Mutations at the interface between a nanobody and a BrnT family toxin

The nanobody covered a surface of its target, a BrnT family toxin from Alphaproteobacteria, formed by the N-terminal residues, a short helix with the loop that follows it, and neighbouring strands. This surface mixed hydrophobic side chains with acidic ones. All structures and binding effects described here were computed estimates and would need confirmation by experiment.

Target sequence: MFSYDDDKREQTLRKHGIDFLDAAEVFASEHLLLPARSEIEQRQIAIGYVEGIAIAVVFTIRDDSIRIITARRARKNEREAYHTHVAQRDAENEKPN

Starting nanobody sequence: DVQLVESGGGLVQAGGSLRVSCAASGRTSSILFMGWFRQAPGKEREFVAAILWSSGSTYYADSVKGRFTISRDSAKNTVYLQMNSLKPEDTAVYYCAAIVMPGGRSVTTEERYDYWGQGTQVTVSS

A model of the two together, with the target as the first chain:
Amino acid sequence: MFSYDDDKREQTLRKHGIDFLDAAEVFASEHLLLPARSEIEQRQIAIGYVEGIAIAVVFTIRDDSIRIITARRARKNEREAYHTHVAQRDAENEKPN
Amino acid sequence: DVQLVESGGGLVQAGGSLRVSCAASGRTSSILFMGWFRQAPGKEREFVAAILWSSGSTYYADSVKGRFTISRDSAKNTVYLQMNSLKPEDTAVYYCAAIVMPGGRSVTTEERYDYWGQGTQVTVSS
Repeated sequence: MFSYDDDKREQTLRKHGIDFLDAAEVFASEHLLLPARSEIEQRQIAIGYVEGIAIAVVFTIRDDSIRIITARRARKNEREAYHTHVAQRDAENEKPN
Repeated sequence: DVQLVESGGGLVQAGGSLRVSCAASGRTSSILFMGWFRQAPGKEREFVAAILWSSGSTYYADSVKGRFTISRDSAKNTVYLQMNSLKPEDTAVYYCAAIVMPGGRSVTTEERYDYWGQGTQVTVSS
């Protein structure tokens, strides 16, 4: 189970149309992990597609579990980084012995 | 740490049904996904199904879609795999596995999983 702030979940749904429960699906498929800045804790961003929409999920690891901080649509440069990452991973995985 | 214990394996006739279970204990609040893999003799371990713990969203290998159903009981921290219309090629050791970290890879990737059970044998006779 992941955690989150209930007020932040509601705010994010209103502002971006993304529910944290749906956003967690980004972790089911290939996703790009990027560092995110925070003065308080180490945060990361997961970039991936959920139901055909590119999203960015900001999260941290707290007590050995994921805590979702916020979620939004991925920016153009983030979508480009994701596609480059997946293309590079596919090239590395394709191979004869 | 998370501990996983499978049960429910056995011998079944082709066309029959069997349900396997996996009970999780330990730091179960950290579980993001639970999944099932299987390994037939002489083959590599392959993905069967996974479930996102928070929403109940399910993911299946093409070879089992329509025949197998993964489900969960959150109160018991238990995942189930209902296997219907069983075929001899479904014969394998079935492993329960859990994801607690993001990992970057899809749930179909064996290396994504952080914890594994010991496996339960399912044998489908013709």

Residues were numbered sequentially along each chain, without an antibody numbering scheme. The binder's CDR1 lay against the target's Met1, Phe27 and Ile66, CDR2 against Phe2 and the helix, and CDR3 along the loop from Ser29 to His31. Each step introduced one mutation into the working design, the best obtained up to that point, and was compared with it.

The first step changed Ser57 to Tyr in CDR2, and the variant was predicted to bind far worse. Serine had formed a hydrogen bond with the target's Glu25. With tyrosine, no reliable complex could be modelled, which left the cause uncertain, and the mutation was set aside.

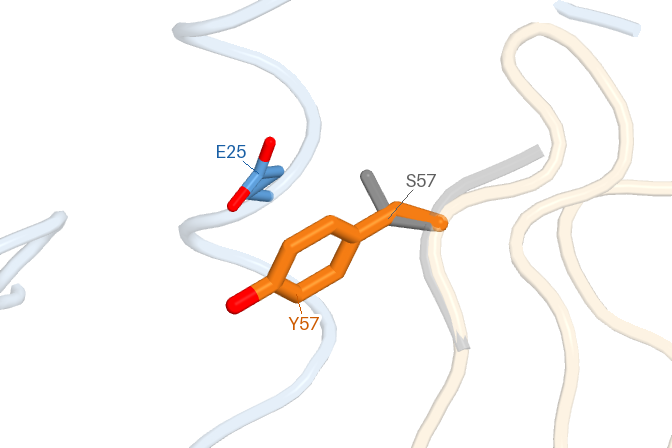
Ser57 to Tyr, laid onto the earlier pose near Glu25, with the old side chain in gray, the new one in orange and target residues in blue. In every panel, a dashed line is a polar contact in that particular model; a bond that most other predictions lack is treated as absent in the text.

When Gly104 in CDR3 was changed to Pro, the predicted interaction suffered greatly. The glycine backbone had hydrogen-bonded to the target's His31 and Arg89. Proline kept the bonds to His31 and rested against Leu33, but lost Arg89, while the binder's Met101 and Pro102 gave up hydrophobic contacts. The rigid ring probably distorted the loop.

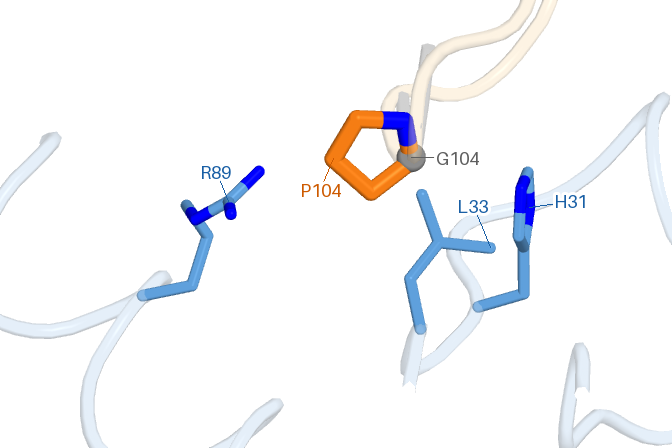
Gly104 to Pro, with the target's His31, Leu33 and Arg89.

The neighbouring mutation, Gly103 to Ser, appeared to help binding in the model and entered the working design. Both residues only grazed the target's His31 and Leu33, and the binder's Ser30 lost its contact with Ser65, so the contacts did not explain the gain.

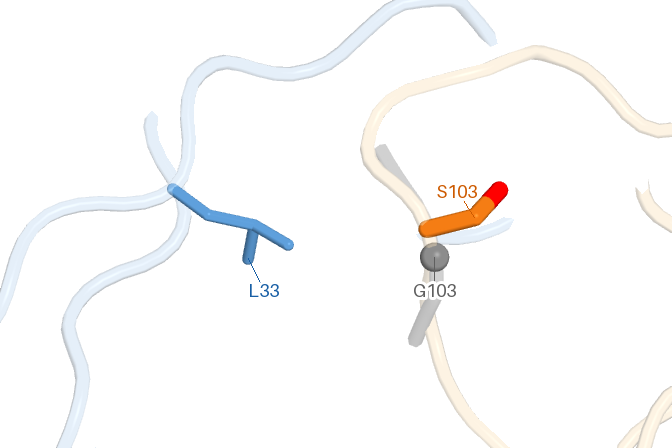
Gly103 to Ser, beside the target's Leu33.

Leu52 to Tyr, in CDR2, was evaluated next and hurt predicted binding. Leucine had rested on Ala24 and Glu25 of the target helix. Tyrosine kept both contacts, reached Phe2 and hydrogen-bonded to the Ala24 backbone, but the binder's Ser57 no longer packed against Glu25. The larger ring may have crowded its neighbours, and leucine was retained.

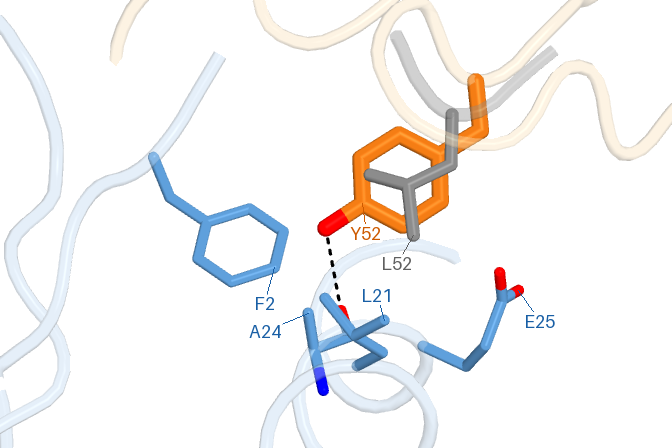
Leu52 to Tyr, among the target's Phe2, Leu21, Ala24 and Glu25.

Changing Tyr59 to Lys rendered the binder far less potent in the prediction. This CDR2 tyrosine had covered the target's Ala28, and the variant gave no dependable pose. Although acidic residues lay nearby, a flexible, charged chain was presumably a poor replacement for a ring lying on a small nonpolar side chain.

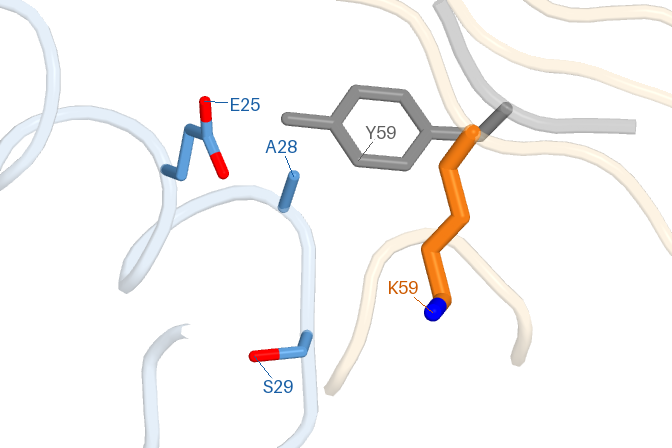
Tyr59 to Lys, near the target's Glu25, Ala28 and Ser29.

The Arg105 to Gly variant, in CDR3, was expected to bind worse. Arginine had formed a salt bridge with the target's Glu30 and packed against Arg89, despite their like charges. Glycine merely brushed the surface, which suggested that the salt bridge and packing had outweighed any repulsion. Arginine therefore stayed.

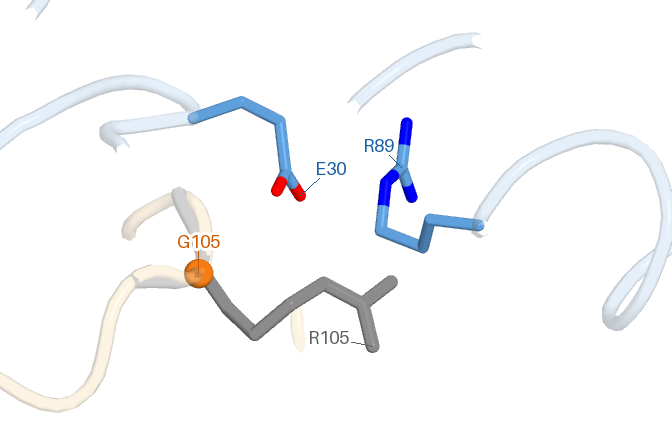
Arg105 to Gly, with the target's Glu30 and Arg89.

With Gly104 changed to Ser, the computed interaction deteriorated sharply. Glycine had paired with the target's His31 through its backbone, whereas the serine variant could not be placed with confidence. Together with the proline result, this implied that the turn needed either the backbone freedom of glycine or the space left by its missing side chain.

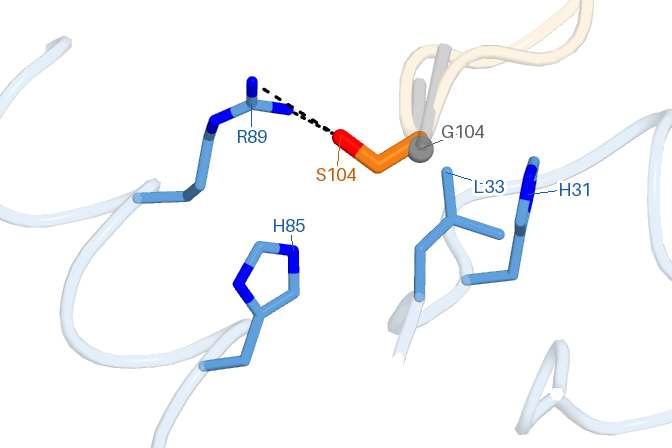
Gly104 to Ser, near the target's His31, Leu33, His85 and Arg89.

A test of Ile31 to Arg, in CDR1, indicated a large loss of predicted binding. Isoleucine had formed a backbone hydrogen bond with the target's Met1. Arginine could in principle have done the same, yet no credible complex emerged, so its length or charge may have been hard to accommodate.

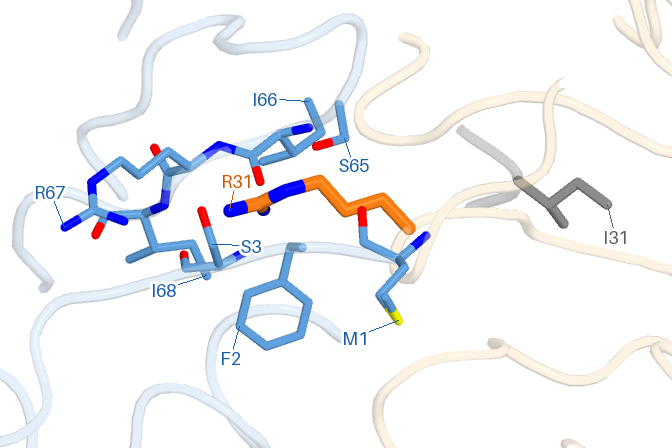
Ile31 to Arg, laid onto the earlier pose near the target's Met1 to Ser3 and Ser65 to Ile68.

Ile31 to Val was then evaluated and neither helped nor hurt predicted binding. Valine preserved the backbone bond to the target's Met1, and the methyl group it lacked apparently mattered little. The working design kept isoleucine.

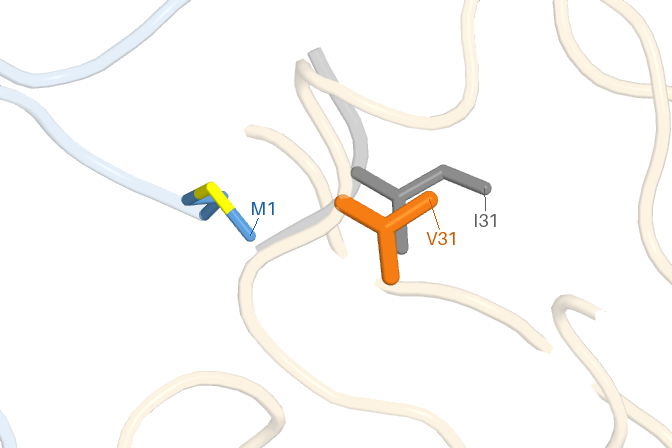
Ile31 to Val, beside the target's Met1.

Mutation of Phe33 to Ser, also in CDR1, made the binder much weaker in the model. The phenyl ring had lain against the target's Phe27 and Ala28, while serine made no lasting contact. CDR2 contacts also shifted, with the binder's Leu52 moving from Ala24 to Ala28. The ring thus seemed both to cover a hydrophobic patch and to support its neighbours.

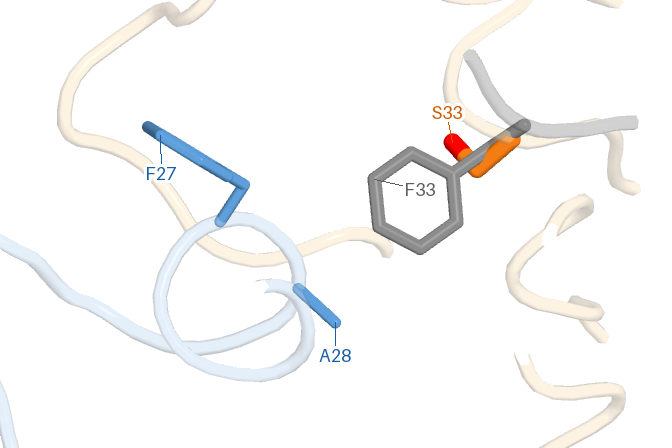
Phe33 to Ser, facing the target's Phe27 and Ala28.

The Val107 to Tyr variant, in CDR3, was predicted to bind far worse. Like valine, tyrosine packed on the target's Ala28 and paired with its backbone. Elsewhere, however, the binder's Phe33 left Phe27 and Ser57 left Glu25. New hydrogen bonds from the binder's Ser54 and Tyr59 did not compensate, and the added bulk had probably shifted the interface.

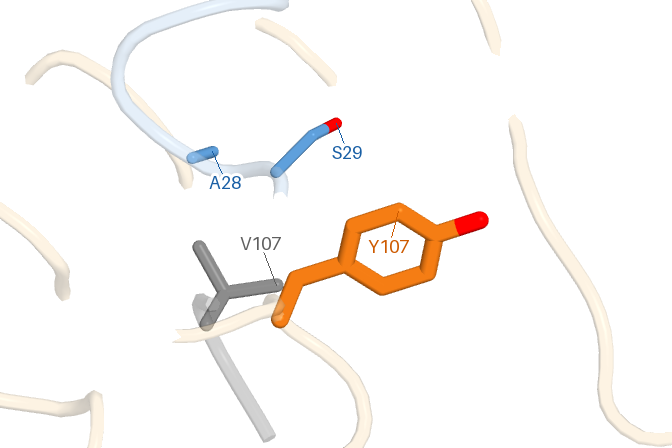
Val107 to Tyr, with the target's Ala28 and Ser29.

On changing Ser54 to Arg in CDR2, the predicted interaction benefited, and the mutation was carried forward. Serine had touched only the target's Phe2. Arginine extended across Met1, Phe2 and Tyr4, hydrogen-bonding to the Phe2 backbone and to Tyr4, and the binder's Leu52 also gained contact with Phe2. A long side chain ending in hydrogen-bond donors appeared well suited to the N-terminal segment.

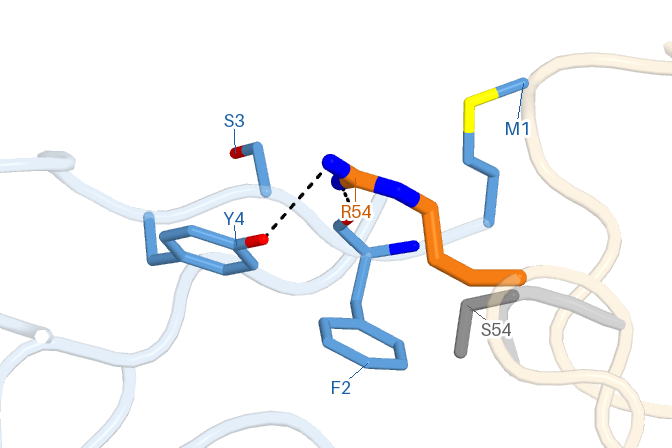
Ser54 to Arg, along the target's Met1, Phe2, Ser3 and Tyr4.

Phe33 to Asn appeared, by computation, to hurt binding severely. In place of the ring's packing on the target's Phe27 and Ala28, there was no trustworthy pose at all. As with serine, a smaller, polar residue seemed unable to cover this hydrophobic patch.

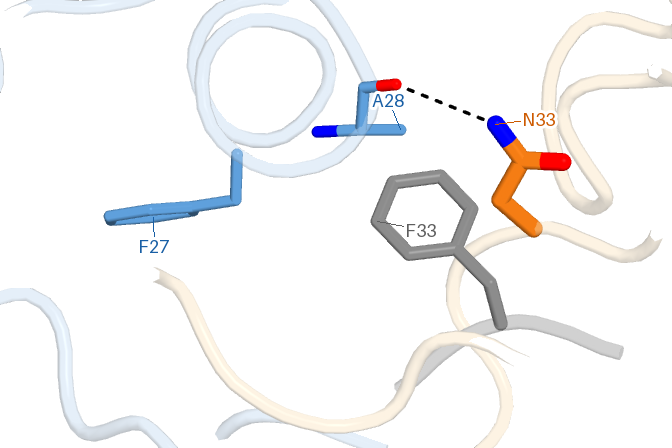
Phe33 to Asn, facing the target's Phe27 and Ala28.

Evaluation of Ile31 to Met showed essentially no change in predicted binding, and it was not adopted. The backbone bond to the target's Met1 persisted, although the binder's Arg112 lost its hydrogen bond to the Phe27 backbone. This position evidently tolerated nonpolar side chains of different shapes.

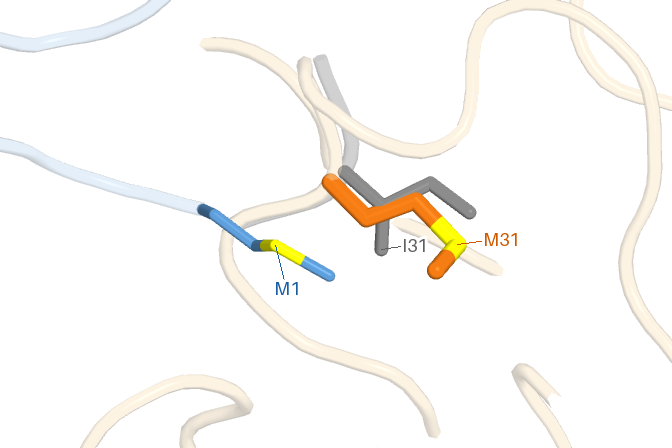
Ile31 to Met, beside the target's Met1.

Ser57 to Tyr, now introduced alongside Ser103 and Arg54, rendered the binder more potent in the prediction and joined the working design. Serine had contacted only the target's Glu25. Tyrosine packed on both Asp22 and Glu25 and hydrogen-bonded to Asp22, while the binder's Tyr59 took over the bond to Glu25 and Ser55 bonded to the Leu21 backbone. These gains apparently outweighed contacts lost by the binder's Leu52 and Ser106. The contrast with the first step suggested a dependence on background, perhaps on nearby Arg54, although its role was not separated from that of Ser103.

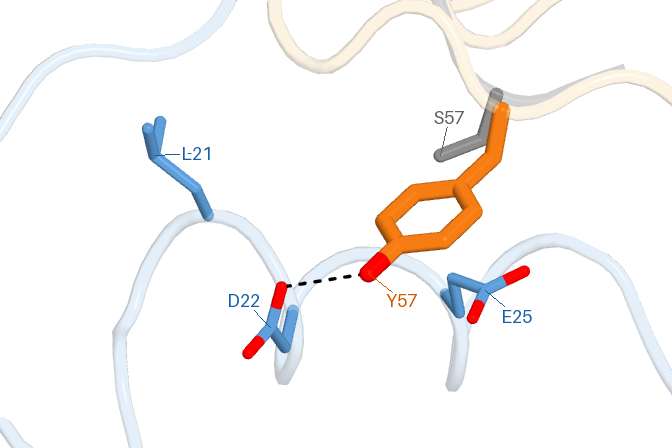
Ser57 to Tyr, with the target's Leu21, Asp22 and Glu25.

The Arg54 to Phe variant was expected to bind much worse. Phenylalanine packed against the target's Phe2, Tyr4 and Leu21 but could form neither of arginine's hydrogen bonds, and the binder's Ile31 lost its backbone bond to Met1. Packing alone seemed insufficient to hold the target's N-terminus, even though CDR3 gained contacts.

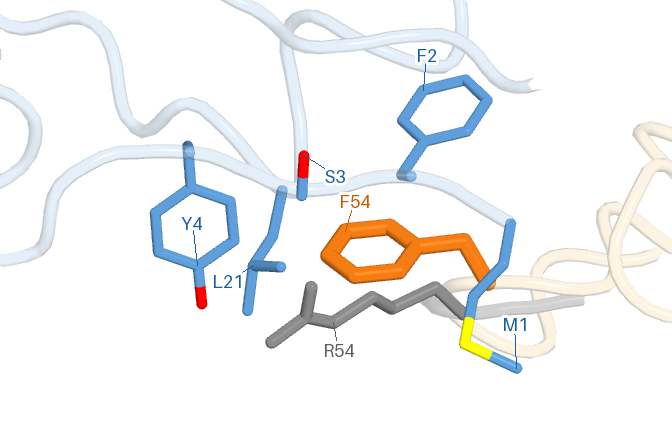
Arg54 to Phe, among the target's Met1 to Tyr4 and Leu21.

With Arg54 changed to Gln, the modelled interaction was largely unaffected. Glutamine gave up the target's Met1 and Tyr4 but still packed on Phe2 and hydrogen-bonded to its backbone. That bond, which neither serine nor phenylalanine had made, probably mattered more than positive charge. Arginine remained in place.

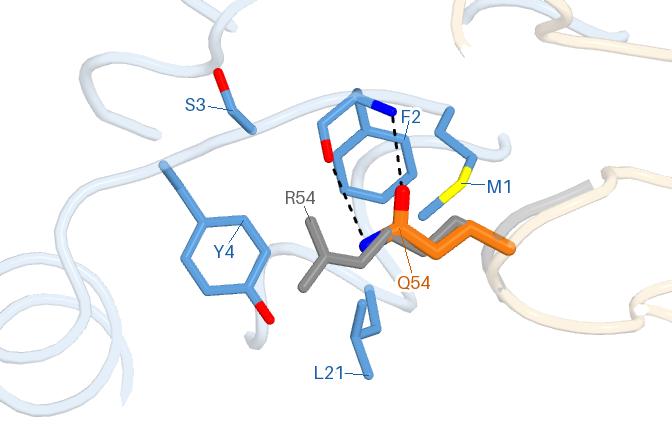
Arg54 to Gln, among the target's Met1 to Tyr4 and Leu21.

A test of Leu52 to Trp pointed to a large loss of predicted binding. Leucine had fitted against the target's Ala24 and Glu25, whereas tryptophan yielded no reliable complex. Given the milder loss with tyrosine, space against the helix was probably limited, and the mutation was discarded.

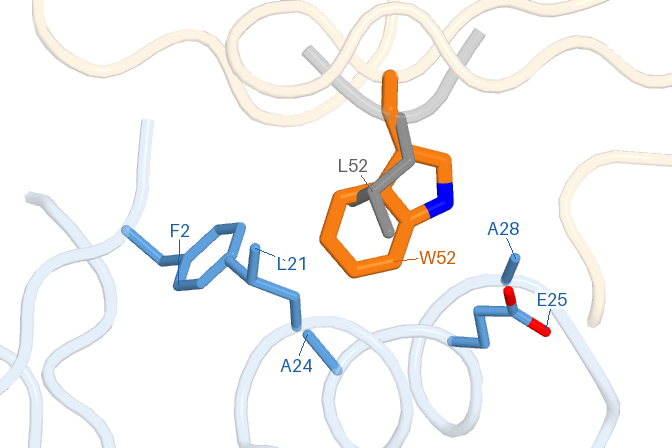
Leu52 to Trp, near the target's Phe2, Leu21, Ala24, Glu25 and Ala28.

The best design overall thus combined Gly103 to Ser, Ser54 to Arg and Ser57 to Tyr. It was predicted to bind far better than the starting nanobody, and its interface was modelled with confidence.

Final nanobody sequence: DVQLVESGGGLVQAGGSLRVSCAASGRTSSILFMGWFRQAPGKEREFVAAILWRSGYTYYADSVKGRFTISRDSAKNTVYLQMNSLKPEDTAVYYCAAIVMPSGRSVTTEERYDYWGQGTQVTVSS

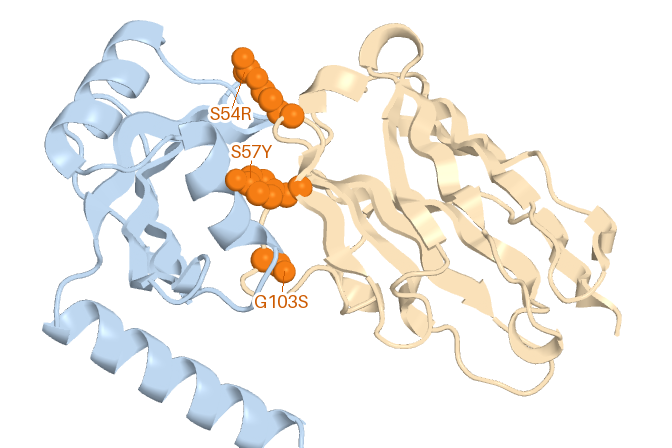
The final complex, with the target in pale blue, the binder in pale orange and side chains that differ from the start as orange spheres.

Taken together, the predictions favored hydrophobic cover over the target's Phe27 and Ala28, with polar contacts around it. On the binder, this meant aromatic rings at positions 33 and 59 and modest aliphatic residues at 52 and 107. Leu32 and Pro102 extended the cover to the target's Ile66, and Arg27 paired with Asp64, although these positions were not varied. CDR3 fared best with serine at 103, glycine at 104 against the target's His31, and arginine at 105 opposite Glu30. The target's N-terminus favored a nonpolar residue at binder position 31 and a long hydrogen-bond donor, arginine or glutamine, at 54. Tyrosine at 57 suited the target's Asp22 and Glu25, but was favored only once Ser103 and Arg54 were present. The predictions disfavored small polar residues at 33, large rings at 52 and 107, phenylalanine at 54, positive charge at 31 or 59, and either replacement tried for Gly104.